The starting design is a 118-residue nanobody modelled against a putative pre-16S rRNA nuclease from Gammaproteobacteria, with all three CDR loops resting on a mostly helical surface. Every structure and outcome described here is computed, and none is measured.

Target sequence: MSDTYLGFDAGAKRLGIAVGEAITGHARALSVLDCDQGIPDWPALESLIREWRPRALIVGIPRHADGSASHSTRLAERFAGELARRTGCSVHRIDEHLSSHEARSELRGRGHPAKVIDAEAARIILETWLSEQSP

Starting nanobody: QVQLVQSGGGLVQAGGSLRLSCAASVRIFSISIMGWYRQAPGKQRELVADIYSGGITNYADSGKGRFTISRDNAKNTVYLQMNRLKPEDTAVYYCHALWLRRGLEEAWGQGTQVTVSS

Backbone model:
């Protein structure tokens, strides 16, 4: 049985991926895949998932502060659904606050590479889930 | 609050080497970005090097090929190895830490003087 988890930051242009372990409660950025309007290279992603043999997959769902859906919300929900259907893995969702999105935008404005920010976002998503000790 | 304590620095002749250290009050693998900035008299603070949580590094052109950023998670410390120093490298060097969670949090070290004489 794997103790490994994968976390995802799904965006229109890029998919951030992180890996973590329940025993340590820590995550690290793993990689970023390019996306075409929210659609990743599914064969590449499925191969990565098979390689890591995760116990579960965690997807960040960005929402407005009032809980309402945005375009990003719908894109992430679609990705989570496809992920579950294609892999058969347990997929868990974790809500993201709007201030986290503003922080990412600020870092991009300072010139930090978008791919690095997206991978870091995935790490934070996964680490937050692990800290909540969800099955 | 994240606290960053710097050490190293000082006076060195051109061509010499120095290693700057920055110890964090939290485990450094949980920090999204750590880096080094410098500020010479009359100039704006500028990036020298970043290291991201995943290990990717980024260097400003001024130090590329001569400077190496690294980290030691066991010691909660990030280093800047500076080789083949030039008088133009004379500045106050600042450690910087930044992470994402429910917003953007940042911390700066106290600064350390590096002086390179000819």
């Amino acid at each position: 049985m794997s103790d490994t988890y994968l976390g995802f930051d799904a965006g229109a242009k890029r998919l951030g991926i992180a890996v973590g372990e329940a025993i340590t409660g820590h995550a690290r950025a793993l990689s970023v895949l390019d996306c075409d309007q929210g659609i990743p290279d599914w064969p590449a992603l499925e191969s990565l998932i098979r390689e890591w043999r995760p116990r579960a997959l965690i997807v960040g769902i960005p929402r407005h502060a009032d809980g309402s859906a945005s375009h990003s919300t719908r894109l992430a929900e679609r990705f989570a659904g496809e992920l579950a259907r294609r892999t058969g893995c347990s997929v868990h969702r974790i809500d993201e606050h709007l201030s986290s999105h503003e922080a990412r935008s600020e870092l991009r404005g300072r010139g930090h590479p978008a791919k690095v920010i997206d991978a870091e976002a995935a790490r934070i998503i996964l680490e937050t889930w692990l800290s909540e000790q969800s099955p | 609050q994240v606290q960053l304590v710097q050490s190293g620095g000082g006076l060195v002749q051109a061509g010499g080497s120095l290693r700057l250290s920055c110890a964090a009050s939290v485990r450094i693998f949980s920090i999204s970005i750590m880096g080094w900035y410098r500020q010479a008299p009359g100039k704006q603070r500028e990036l020298v090097a970043d290291i991201y949580s995943g290990g990717i590094t980024n260097y400003a052109d001024s130090g590329k090929g001569r400077f190496t950023i690294s980290r030691d998670n066991a010691k909660n410390t990030v280093y800047l190895q500076m080789n083949r120093l030039k008088p133009e490298d004379t500045a106050v060097y600042y450690c910087h830490a930044l992470w994402l969670r429910r917003g953007l949090e940042e911390a700066w070290g106290q600064g350390t003087q590096v002086t390179v004489s000819s």

Numbering is sequential along each chain. The binder's I33, L98, L100 and L104 gather around target L107, while its Y52 hydrogen-bonds to target H112 and lies against V116. Binder S32 and S53 hydrogen-bond to target E120, and binder E106 forms a salt bridge with target R110.

## Variant 1: positions 30, 54 and 98

The S30->R, G54->Q, L98->I variant is predicted to bind better than the start. Glycine 54 only grazes target A29, whereas glutamine rests against it and hydrogen-bonds to the V116 backbone. The other two positions keep their contacts, so the glutamine is the likeliest contributor, although it is not tested alone. All three swaps are carried forward.

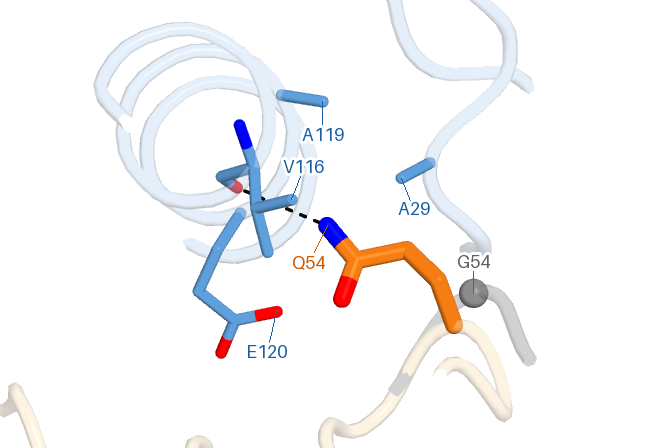
G54->Q beside target A29, V116 and E120, with the old side chain gray, the new one orange and target residues blue. The close-ups each come from a single predicted structure, whose polar contacts are dashed; some don't hold up in repeat predictions, and the text doesn't count them.

## Variant 2: positions 30, 52 and 104

When R30->G, Y52->T and L104->F enter the best design so far, predicted binding is greatly weakened. No reliable pose emerges, but threonine is probably too short to replace the tyrosine against target H112 and V116. The swaps are dropped.

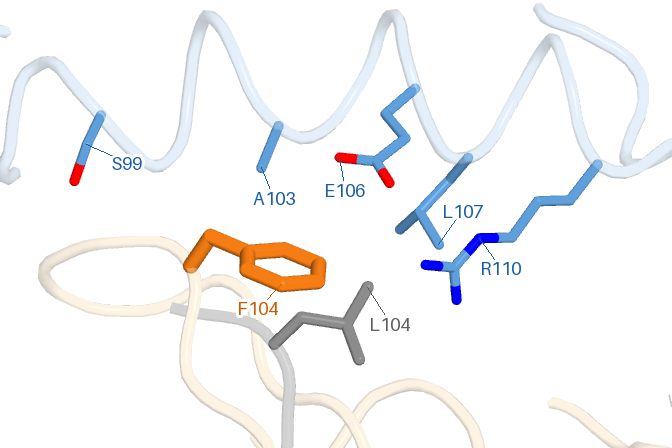
L104->F beside target A103, E106, L107 and R110.

## Variant 3: positions 32, 33 and 103

With S32->N, I33->Q and G103->L, modelled binding gets much worse, and the variant is set aside. The binder cannot be placed with confidence. The swaps may disturb the serine's hydrogen bond to target E120 and put a polar amide where isoleucine covers L107 and H112.

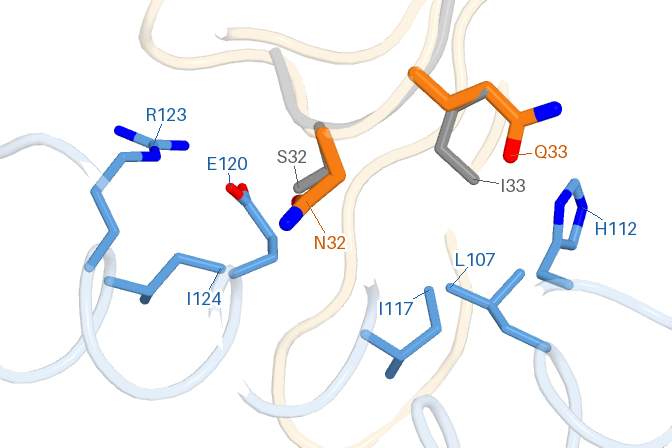
S32->N and I33->Q, laid onto the earlier pose, near target L107, H112 and E120.

## Variant 4: positions 50, 52, 54 and 104

Bearing D50->Q, Y52->N, Q54->W and L104->Y, the binder is expected to bind far less strongly. Asparagine gives up the tyrosine's hold on target H112 and V116, and tryptophan loses the bond to the V116 backbone. New hydrogen bonds, from binder Q50 to target H112 and from binder Y104 to target E106 and R110, apparently cannot compensate. None of the swaps is kept.

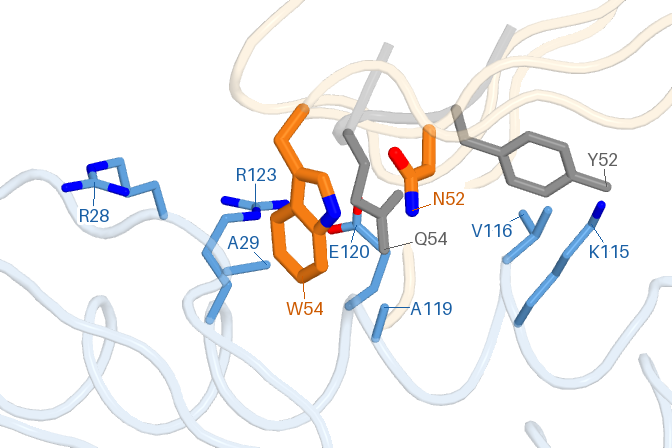
Q54->W and Y52->N near target A29, V116, A119 and E120.

## Variant 5: positions 29, 101 and 103

The F29->S, R101->G, G103->T variant is predicted to bind better and becomes the best design so far. Position 29 loses its contact with target H26, and all three new residues merely brush the surface. However, binder L100 now meets target R104, and binder R102 hydrogen-bonds to target H97, suggesting that CDR3 settles more favorably.

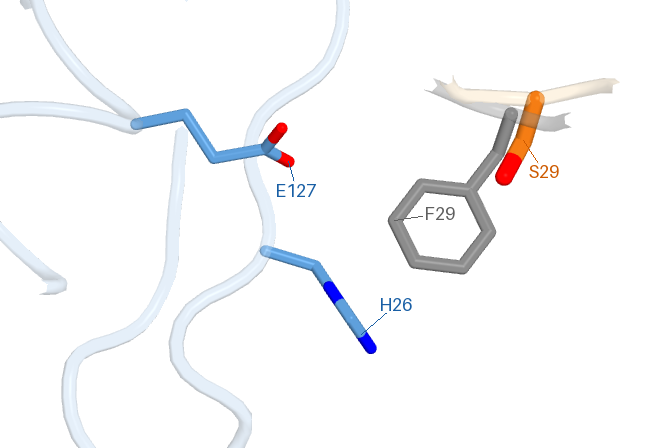
F29->S near target H26 and E127.

## Variant 6: positions 29, 30, 50 and 52

When S29->K, R30->K, D50->S and Y52->F are introduced, predicted binding is weakened, and the swaps are discarded. Phenylalanine lacks the hydroxyl that bonds to target H112, which pairs with binder S50 and Y37 instead. The pose shifts, and binder I33 leaves target L107 and H112 while binder Q54 loses its backbone hydrogen bond. These losses plausibly outweigh the gains.

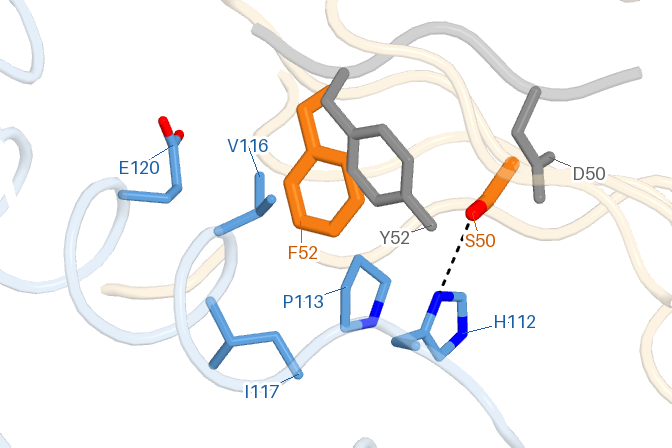
Y52->F and D50->S near target H112, P113, V116 and I117.

## Variant 7: positions 29, 53, 100 and 102

With S29->D, S53->N, L100->I and R102->Y, computed binding gets better, and all four swaps are retained. Binder D29 gains a backbone-mediated hydrogen bond with target R123. Binder N53 also bonds to that arginine, and lies against target E120 in place of the serine's hydrogen bond. The two CDR3 positions keep most of their contacts, so closer engagement of target R123 may explain the gain.

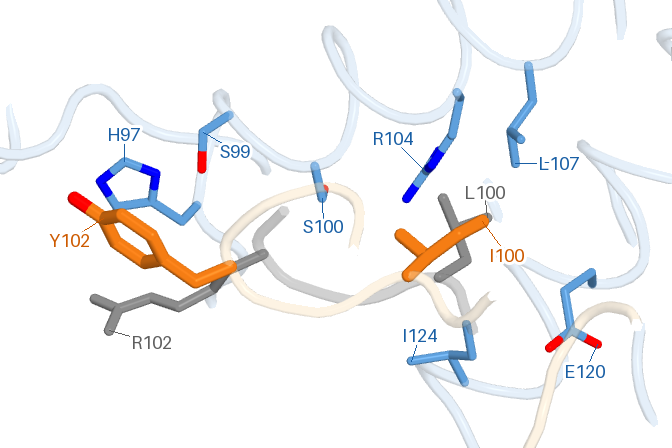
L100->I and R102->Y near target H97, S99, L107 and I124.

## Variant 8: positions 31, 32 and 102

Bearing I31->V, S32->L and Y102->T, the binder is predicted to bind more strongly, making this the best design so far. Leucine lies against target E120 without the serine's hydrogen bond, while binder N53 moves its bond from target R123 to E120. Threonine releases target H97 but keeps the backbone-mediated bond with S99, and binder R27 gains contact with target H26. This mixed exchange does not clearly explain the improvement.

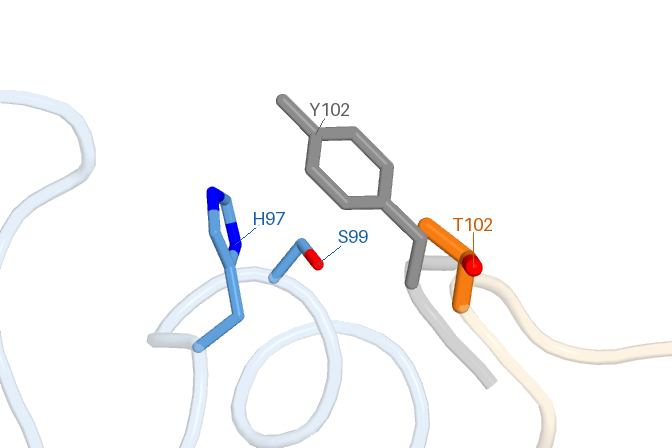
Y102->T beside target H97 and S99.

## Variant 9: positions 27, 30 and 104

The R27->K, R30->K, L104->F variant is predicted to bind far worse and is not kept. Binder K27 loses target H26, although binder K30 preserves the arginine's salt bridge to target E127. Phenylalanine exchanges contact with target E106 for R110. The ring may fit this helix poorly, but such modest changes do not fully explain so large a loss.

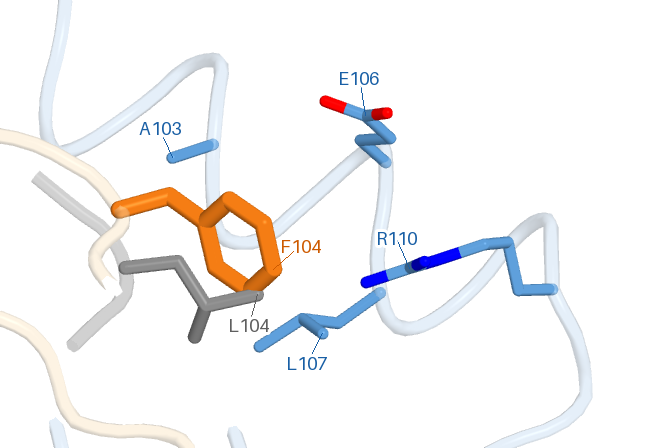
L104->F against target A103, E106, L107 and R110.

## Variant 10: positions 54, 100 and 102

When Q54->G, I100->L and T102->R restore three starting residues, modelled binding is sharply weakened. Glycine abandons target A29 and V116, and leucine touches target R104 instead of L107. Arginine regains target H97, evidently too little to offset these losses, and the reversions are dropped.

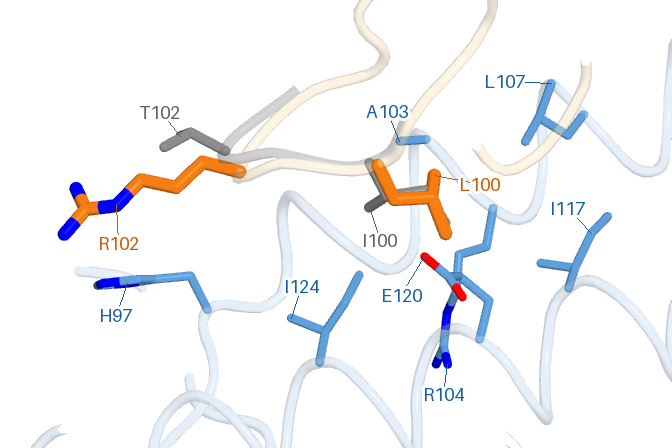
I100->L and T102->R near target H97, R104, L107 and I124.

## Variant 11: positions 32, 33 and 52

With L32->P, I33->H and Y52->K, predicted binding gets far worse, and the variant is discarded. There is no dependable pose to interpret. Proline may distort CDR1, while the other swaps replace both side chains that lie against target H112.

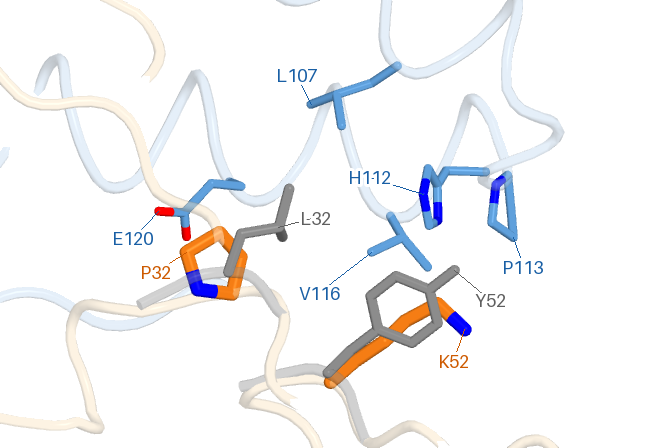
Y52->K and L32->P, laid onto the earlier pose, near target H112, P113, V116 and E120.

## Variant 12: positions 53, 54 and 56

Bearing N53->Q, Q54->I and I56->L, the binder is expected to bind much less strongly, so the swaps are not retained. Binder Q53 keeps the bond to target E120 and takes over the one to the V116 backbone, while isoleucine still covers target A29 and V116. The contacts leave this loss unexplained.

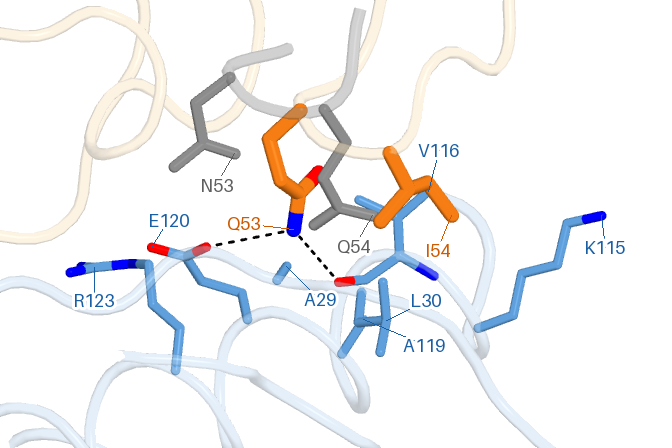
Q54->I and N53->Q near target A29, V116 and E120.

## Variant 13: positions 32, 54 and 98

The L32->R, Q54->R, I98->Y variant is predicted to bind far worse and is set aside. Its placement is uncertain. Three larger side chains may crowd the interface, and the added positive charges may be unwelcome near target R123 despite the neighboring E120.

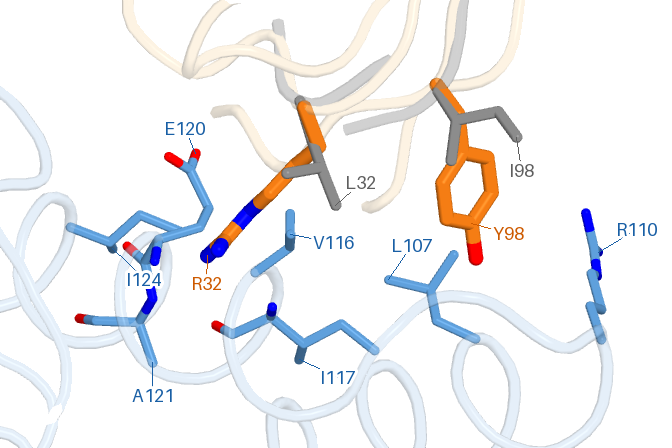
L32->R and I98->Y, laid onto the earlier pose, near target L107, R110, E120 and I124.

## Variant 14: positions 53, 56, 98 and 100

When N53->H, I56->H, I98->F and I100->R are introduced, computed binding is severely weakened. No trustworthy pose results, perhaps because arginine brings a charge to where isoleucine meets the nonpolar target residues L107 and I124. The best design so far stands.

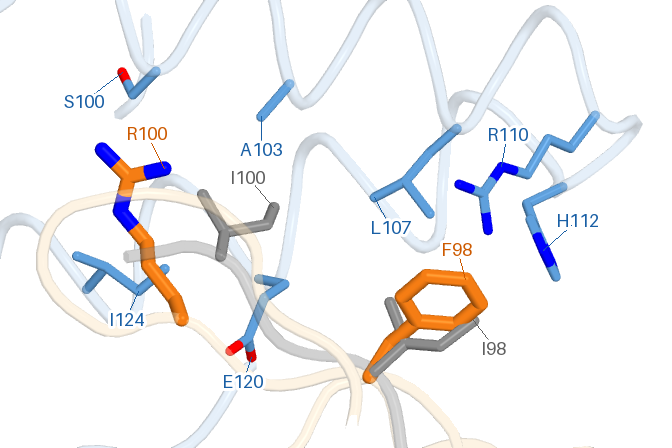
I100->R and I98->F, laid onto the earlier pose, near target A103, L107, R110 and I124.

## Variant 15: positions 50, 52 and 53

With D50->H, Y52->L and N53->I, predicted binding gets much worse, and the swaps are dropped. The pose is unresolved, but leucine and isoleucine cannot supply the side-chain hydrogen bonds that their predecessors make to target H112 and E120.

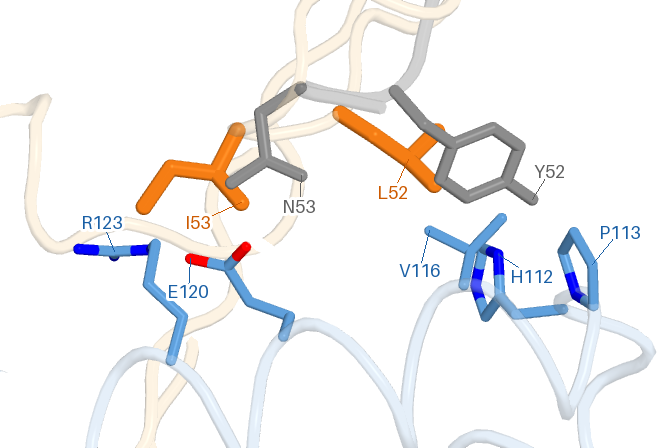
Y52->L and N53->I near target H112, V116, E120 and R123.

## The final design and what the predictions favor

Variant 8 is the best overall, combining the swaps of variants 1, 5, 7 and 8. Its interface is confidently modelled, and its predicted binding is far better than that of the start.

Final nanobody: QVQLVQSGGGLVQAGGSLRLSCAASVRIDRVLIMGWYRQAPGKQRELVADIYNQGITNYADSGKGRFTISRDNAKNTVYLQMNRLKPEDTAVYYCHAIWIGTTLEEAWGQGTQVTVSS

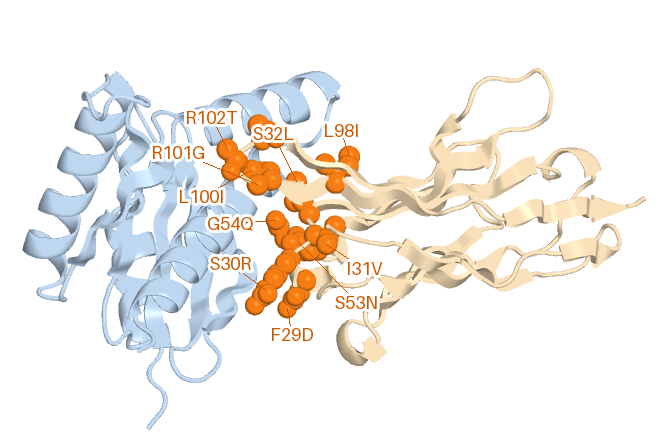
The final complex, with the target pale blue, the binder pale orange and side chains that differ from the start as orange spheres.

Because swaps always come in groups, preferences at single positions remain inferences. In CDR2, the predictions favor tyrosine at 52, whose ring covers target H112, P113 and V116 while its hydroxyl supplies a hydrogen bond. Every variant replacing it fares worse. They also favor asparagine at 53 for target E120, and glutamine at 54 for target A29 and the V116 backbone.

Aliphatic side chains suit the middle of the interface, with binder I100 and L104 around target L107, binder I33 against target H112, and binder L32 alongside target E120. At the edges, binder R27 rests on target H26, binder T102 keeps a backbone-mediated bond with target S99, and binder R30 and E106 form salt bridges with target E127 and R110, respectively.

The predictions disfavor combinations that put aromatic rings at binder positions 98 or 104, arginine at 32 or 100, or polar residues at 33, as well as those that strip the hydrogen-bonding side chains from positions 52 to 54.